Researcher: The target is the UPF0033 domain-containing protein from Pasteurellaceae: MDYQLDTRNYRCPLPLLMIKKALSTLTEDDSLLVLISTETAIKDIEQLCGTLNCFCQQNEDRSFILYKRSK

The starting nanobody, numbered sequentially along its chain, is: EVQLVESGGGLVQPGGSLTLSCAASGFTSDIDFMAWYRQAPGKKRELVAGIFSFGVTLYMDSVKGRFTISRDNAKNSVYLQMNSLRAEDTAVYYCAASDSPFDGPGYWGQGTLVTVSS

Co-folded model of the target and the binder:
Amino acid sequence: MDYQLDTRNYRCPLPLLMIKKALSTLTEDDSLLVLISTETAIKDIEQLCGTLNCFCQQNEDRSFILYKRSK
Amino acid sequence: EVQLVESGGGLVQPGGSLTLSCAASGFTSDIDFMAWYRQAPGKKRELVAGIFSFGVTLYMDSVKGRFTISRDNAKNSVYLQMNSLRAEDTAVYYCAASDSPFDGPGYWGQGTLVTVSS
Repeated sequence: MDYQLDTRNYRCPLPLLMIKKALSTLTEDDSLLVLISTETAIKDIEQLCGTLNCFCQQNEDRSFILYKRSK
Repeated sequence: EVQLVESGGGLVQPGGSLTLSCAASGFTSDIDFMAWYRQAPGKKRELVAGIFSFGVTLYMDSVKGRFTISRDNAKNSVYLQMNSLRAEDTAVYYCAASDSPFDGPGYWGQGTLVTVSS
């Protein structure tokens, strides 16, 4: 299933916490489109994905698609 | 002591509407995230919609625009307005809650059946 999370109205650390919570509610078959503001550092999103062992792919300038890894 | 009680399920025709309600009780801390999941026979339980205590919502793409989640923090209640219902929306709908910002839902209701059939 495809899901969408809009974090653009929130400041650090809320966007990272929202992403972590949303991923905890999803499975390997799900994708998460995340919209971020200019105040959210792209490096922080990439680091979070590495820590959570998920795939992340920049979709557009201020958005990412995240996938949980099956392992 | 922690309890989630769903109501509002039933039989409805395609194109119809239902409102699901869930009341949470017994929590000693604020509820961070409330959600509706659904499970059809032979299928995995899937997240339909979720809402954070500060009002941000998360939707499955296939229900976005048809379903609206809302919550009343004073009552620790969450609602799912379901419009333009389709046969594929037939499932048992479960209320779920999390009191942790890091973990998924740890509390679940018993479920309420929604059947969409002509």

Modeller: All structures and binding effects here, however plausible, are computed rather than measured.

Researcher: Would ordering Thr57Ile, in CDR2, give me a better binder?

Modeller: No, an equivalent one is predicted, so the starting design remains the template, the best design so far. Either side chain only grazes the target's Gln4 and Leu5. Binder Leu58 gains packing against target Tyr3, without evident benefit.

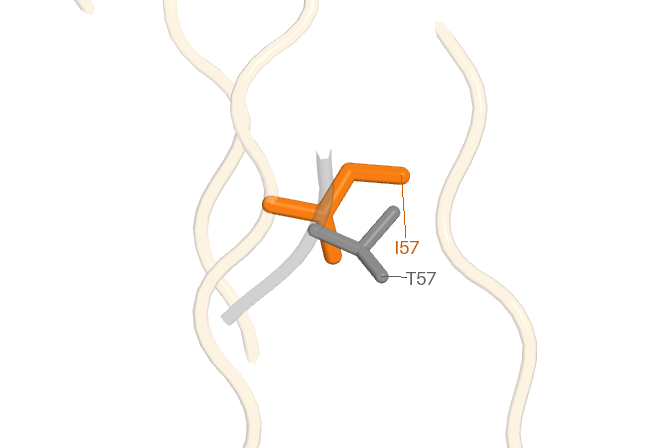
Thr57Ile is shown with the old side chain gray and the new one orange; target residues, blue when drawn, are too distant here. In every panel, a dashed line is a polar contact in that particular model; some don't hold up in repeat predictions, and the text doesn't count them.

Researcher: After Thr57Lys with Ser98Glu in CDR3, does binding go down?

Modeller: No, predicted binding stays level, and the template stands. Lys57 stays at the fringe of the interface. Glu98 loses serine's hydrogen bond to target Lys21 and merely brushes the target's Ser24 and Thr25, suggesting that this bond is dispensable.

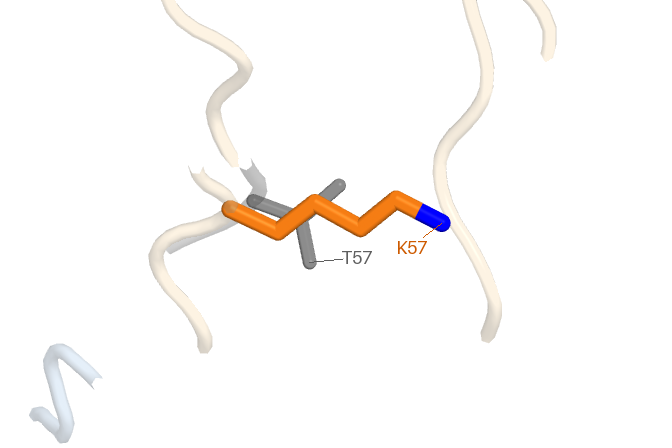
Thr57Lys is shown with no target residue near enough to draw.

Researcher: Is Phe102Leu, in CDR3, better, worse or the same as the template?

Modeller: About the same in the prediction, so it is not kept. Phenylalanine rests against target Leu17, whereas leucine only skims target Ser24. That hydrophobic contact apparently contributes little.

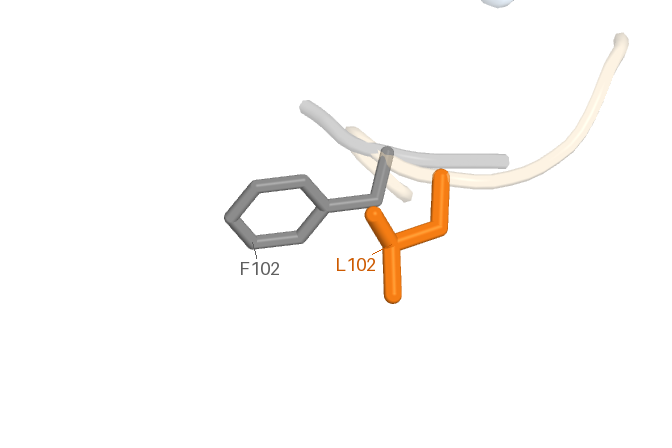
Phe102Leu is shown with the old binder overlaid on the new pose.

Researcher: Do Phe54Gly and Leu58Asn in CDR2, with Pro101Ala in CDR3, strengthen the binder's hold?

Modeller: No, predicted binding gets weaker, and all three are dropped. In the template, Phe54 lies against the target's Tyr10 and Met18, Leu58 meets its Ala22, and Pro101 hardly reaches its Lys21. The candidate cannot be placed reliably on the target. Lost hydrophobic packing is a plausible cause, but no single substitution can be blamed.

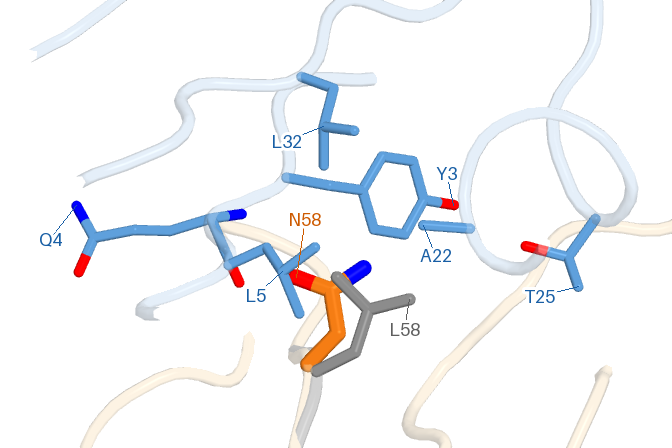
Leu58Asn is overlaid on the template's pose, near target Tyr3, Leu5, Ala22 and Leu32.

Researcher: Would Asp103Arg, in CDR3, give me a better binder than I have now?

Modeller: No, it is predicted to be equivalent, and the template stays. Asp103 hydrogen-bonds to target Lys21 through backbone, which might explain why reversing the charge is tolerated. The candidate's pose is uncertain, though, so arginine's contacts are unknown.

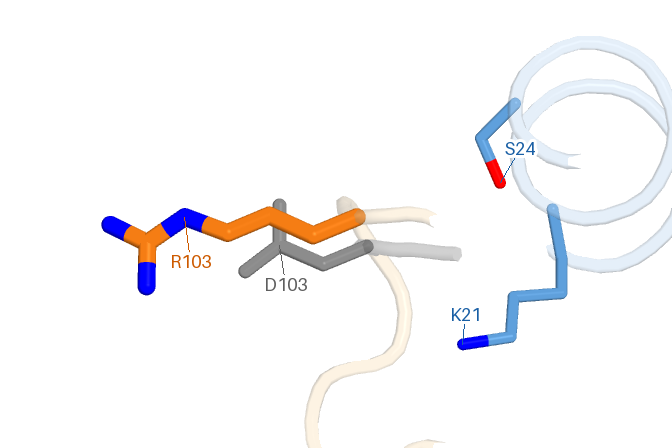
Asp103Arg is shown with target Lys21 and Ser24.

Researcher: After Phe54Glu, does binding go down?

Modeller: No, predicted binding goes up by a large margin, and this becomes the template. Phenylalanine lies against the target's Tyr10 and Met18. Glutamate packs against Leu14 and Met18 on the target's helix and forms a salt bridge with its Lys21, which binder Phe102 now also contacts. Glutamate may suit this spot because its methylene groups can meet hydrophobic residues while its charged tip sits near a lysine.

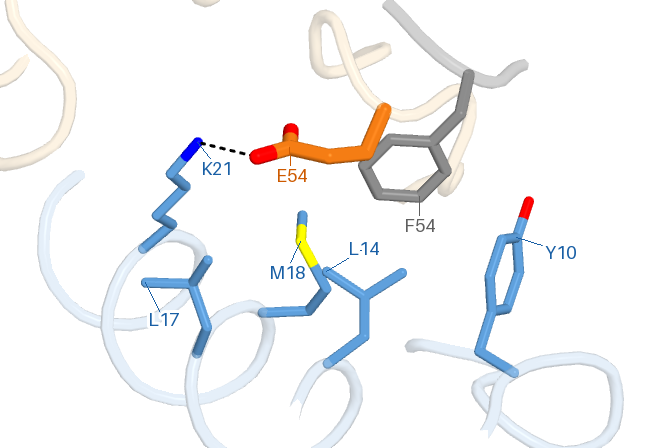
Phe54Glu is shown among target Tyr10, Leu14, Leu17, Met18 and Lys21.

Researcher: Is the candidate with Leu58Asn, Phe102Leu and Gly104Pro better, worse or the same?

Modeller: Far worse by prediction, so none is carried forward. In the template, Leu58 sits against the target's Leu5 and Ala22, Phe102 against its Leu17, Lys20 and Lys21, and Gly104, in CDR3, just reaches its Ser24. No dependable pose emerges for the candidate. Both candidates containing Leu58Asn fare worse, which casts suspicion on a polar amide at a hydrophobic contact, without isolating it.

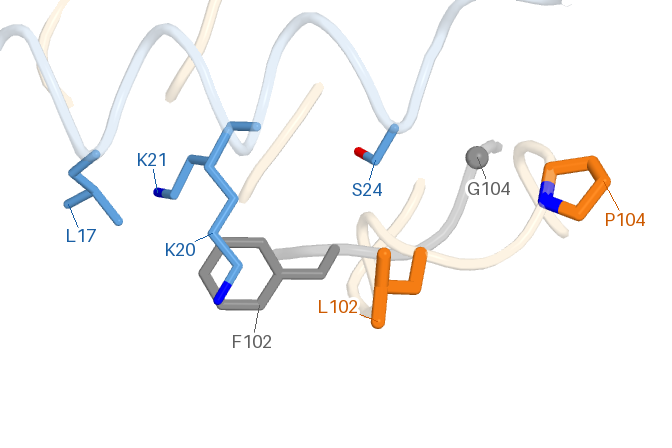
Phe102Leu and Gly104Pro are overlaid on the template's pose, beside target Leu17, Lys20, Lys21 and Ser24.

Researcher: Does Tyr59Ile, in CDR2, strengthen binding?

Modeller: No, modelled binding stays roughly where it is, and the template is unchanged. Both residues make a backbone-to-backbone hydrogen bond with Gln4 on a target strand, so the side chain probably matters little. Binder Glu54 loses its packing with target Leu14, at no apparent cost.

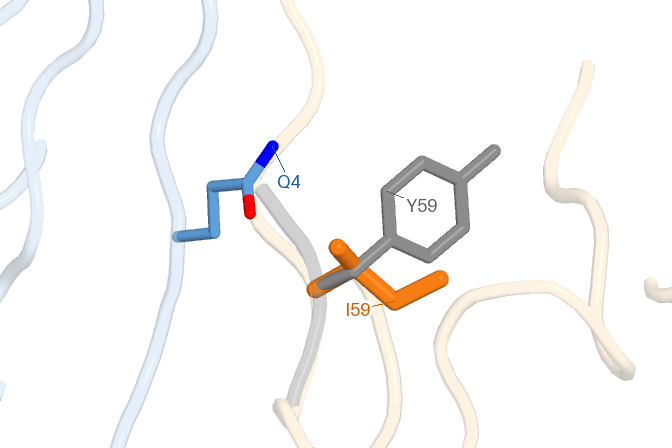
Tyr59Ile is shown beside target Gln4.

Researcher: Would ordering Val56Ala, Tyr59Ile and Gly104Pro together give me a better binder?

Modeller: Yes, a better one is predicted, and all three enter the template. In CDR2, Val56 contacts the target's Leu5, Tyr10 and Met18. Alanine keeps the last two and adds a backbone hydrogen bond to Tyr10, perhaps because a smaller residue lets the loop approach. Ile59 keeps the bond to target Gln4, and Pro104 packs against target Ser24, which glycine only grazes.

Elsewhere, binder Phe33 and Ser98 gain contacts with target Lys21, while Glu54 trades its salt bridge for packing against target Tyr10. Binder Phe52 and Phe102 lose their packing with target Ala22 and Leu17, respectively. Tyr59Ile is neutral alone, but the gain cannot be assigned to one substitution.

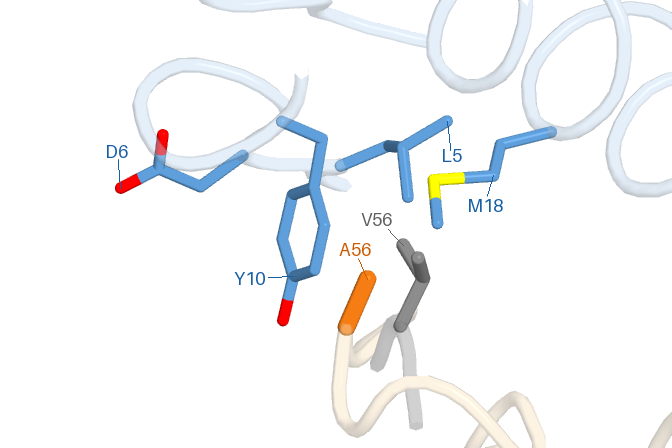
Val56Ala is shown with target Leu5, Asp6, Tyr10 and Met18.

Researcher: After Leu58Gln and Asp103Gln, does binding go down?

Modeller: Yes, predicted binding falls steeply, so the template stays. Leu58 contacts target Ala22 and Asp103 has its backbone bond to target Lys21, but the glutamines cannot be placed with confidence. Since position 103 tolerates arginine in the starting design, a polar residue at 58 is again the likelier cause.

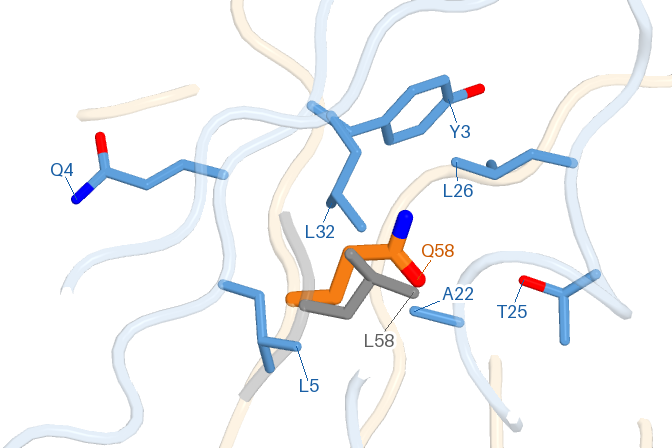
Leu58Gln is overlaid on the template's pose, near target Tyr3, Leu5, Ala22, Leu26 and Leu32.

Researcher: Is Thr57Ile with Pro101Gly better, worse or the same as the template?

Modeller: Better, as computed, and this is the new template. The contacts do not explain it. Position 57 still only skirts the target's Gln4, Leu5 and Asp6, and Gly101 makes no lasting contact where proline brushes target Lys21. Thr57Ile alone is neutral in the starting design, so glycine may help by loosening CDR3, but it is never tested separately.

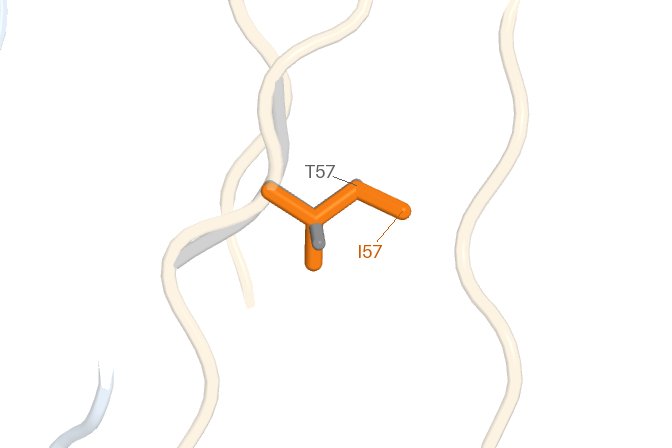
Thr57Ile is shown with no target residue within drawing range.

Researcher: Does Phe102Leu strengthen the hold of this template?

Modeller: No, expected binding hardly moves, and phenylalanine stays. Its contact with target Lys21 is now marginal. Leucine makes a backbone hydrogen bond to that lysine, which apparently adds little.

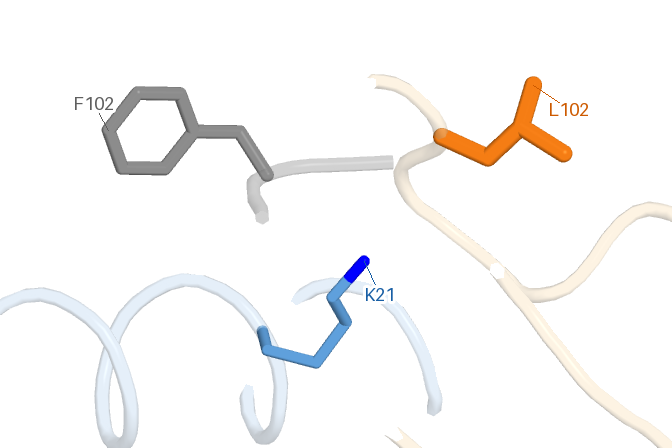
Phe102Leu is shown near target Lys21, with the old binder overlaid on the new pose.

Researcher: Would ordering Ala56Ile with Leu58Tyr give me a better binder?

Modeller: No, a far worse one is predicted, and both are discarded. Ala56 fits against the target's Tyr10 and Met18, and Leu58 against its Leu5 and Ala22. Both replacements are bulkier and may crowd these sites, but the candidate has no trustworthy pose and their effects cannot be separated.

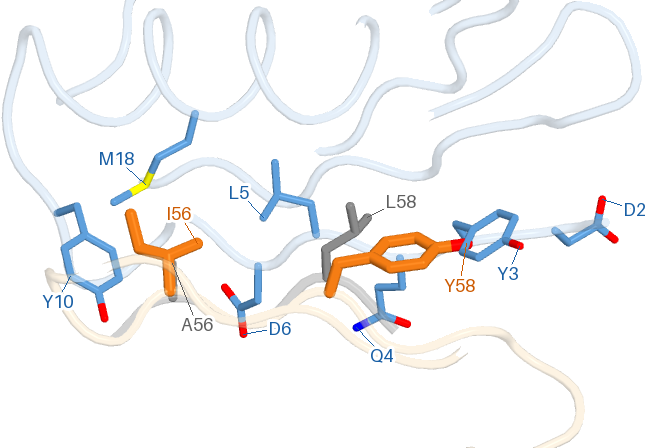
Leu58Tyr and Ala56Ile are overlaid on the template's pose, near target Tyr3, Leu5, Tyr10 and Met18.

Researcher: After Phe102Asp, does binding go down?

Modeller: No, it stays level in the prediction, and the template is retained. In place of phenylalanine's slight contact with target Lys21, aspartate forms a salt bridge with the target's Lys20 and a backbone hydrogen bond to its Ser24. Such polar bonds compete with water, which may be why they bring no net gain.

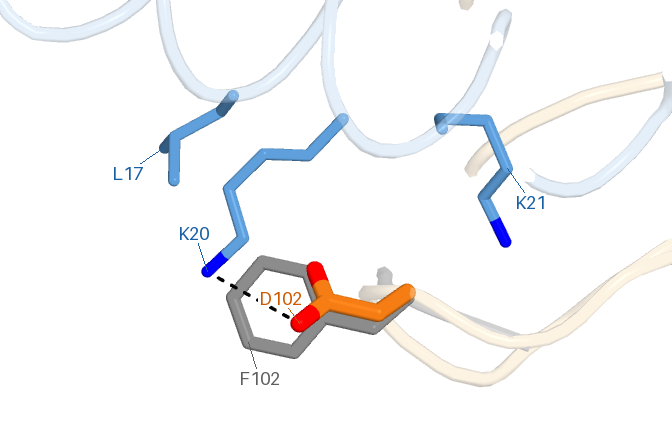
Phe102Asp is shown with target Leu17, Lys20 and Lys21.

Researcher: Is Ile59Leu with Phe102Glu better, worse or the same?

Modeller: The same, as modelled, so neither is kept. Leu59 preserves the backbone pairing with target Gln4. Binder Glu102 and Asp99 gain backbone hydrogen bonds to target Lys21, which Phe102 scarcely reaches. Both substituted positions again look tolerant.

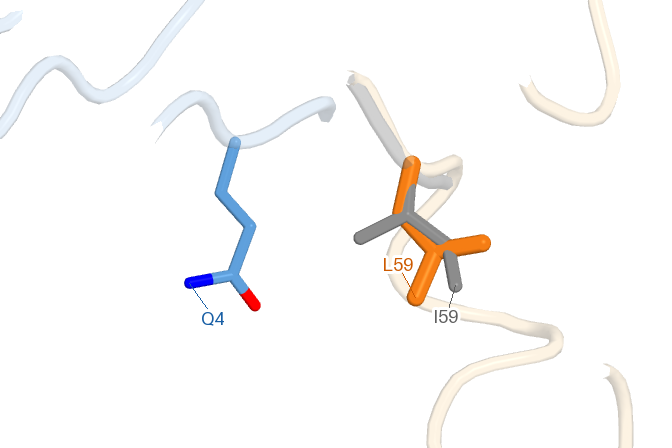
Ile59Leu is shown next to target Gln4.

Researcher: Do Glu54Gly and Ile59Tyr strengthen binding?

Modeller: No, predicted binding gets weaker, and the template stands. Gly54 keeps the backbone hydrogen bond to target Tyr10 but loses glutamate's packing against the target's Tyr10, Leu14 and Met18. Tyr59 still pairs with target Gln4, and binder Asp61 gains contacts there too. Tyrosine and isoleucine are interchangeable at 59 in an earlier template, so the missing side chain at 54 is the likely cause.

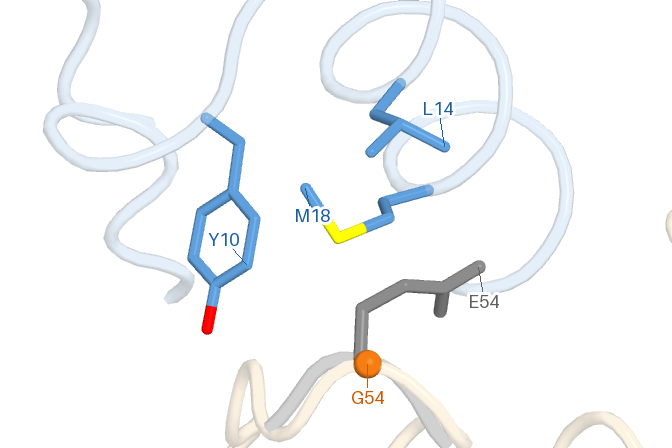
Glu54Gly is shown with target Tyr10, Leu14 and Met18.

Researcher: Which design is best overall?

Modeller: The one carrying Phe54Glu, Val56Ala, Thr57Ile, Tyr59Ile, Pro101Gly and Gly104Pro. It is predicted to bind far better than the start, with a confidently modelled interface. Its sequence is: EVQLVESGGGLVQPGGSLTLSCAASGFTSDIDFMAWYRQAPGKKRELVAGIFSEGAILIMDSVKGRFTISRDNAKNSVYLQMNSLRAEDTAVYYCAASDSGFDPPGYWGQGTLVTVSS

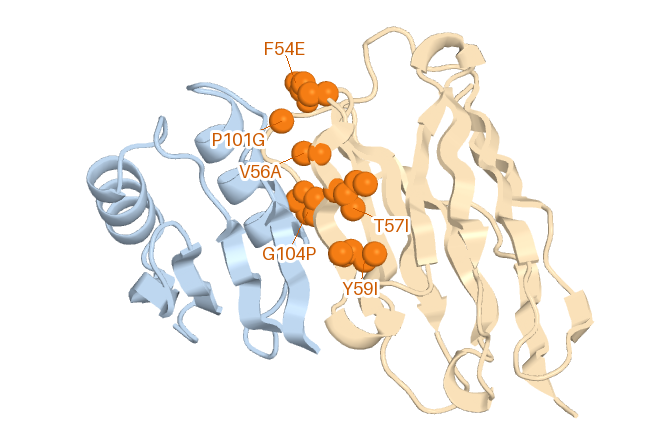
The final complex shows the target in pale blue and the binder in pale orange, with substituted side chains as orange spheres.

Researcher: What does this target want from a binder?

Modeller: The predictions favor a CDR2 fitted against the target's Leu5, Tyr10, Leu14, Met18 and Ala22. Glutamate at binder position 54 has the clearest support, probably for more than its charge, since its salt bridge is absent from the final design. Small alanine at 56 and hydrophobic leucine at 58 are also favored, though only on evidence from combined substitutions.

Along the target's first strand, binder positions 59 and 61 pair backbone to backbone, while framework Leu47 and Met60 pack against target Tyr3. Binder Phe33 and Phe52 lie against the helix, and Asp32 and Lys44 form salt bridges with target Lys21 and Asp29, respectively. Of these positions only 59 is varied, and it accepts tyrosine, isoleucine or leucine.

In CDR3, Gly101 and Pro104 accompany predicted gains, while new polar bonds at 102 bring none. The predictions argue against combinations that strip position 54 to glycine, put a polar amide at 58, or enlarge 56 and 58 together.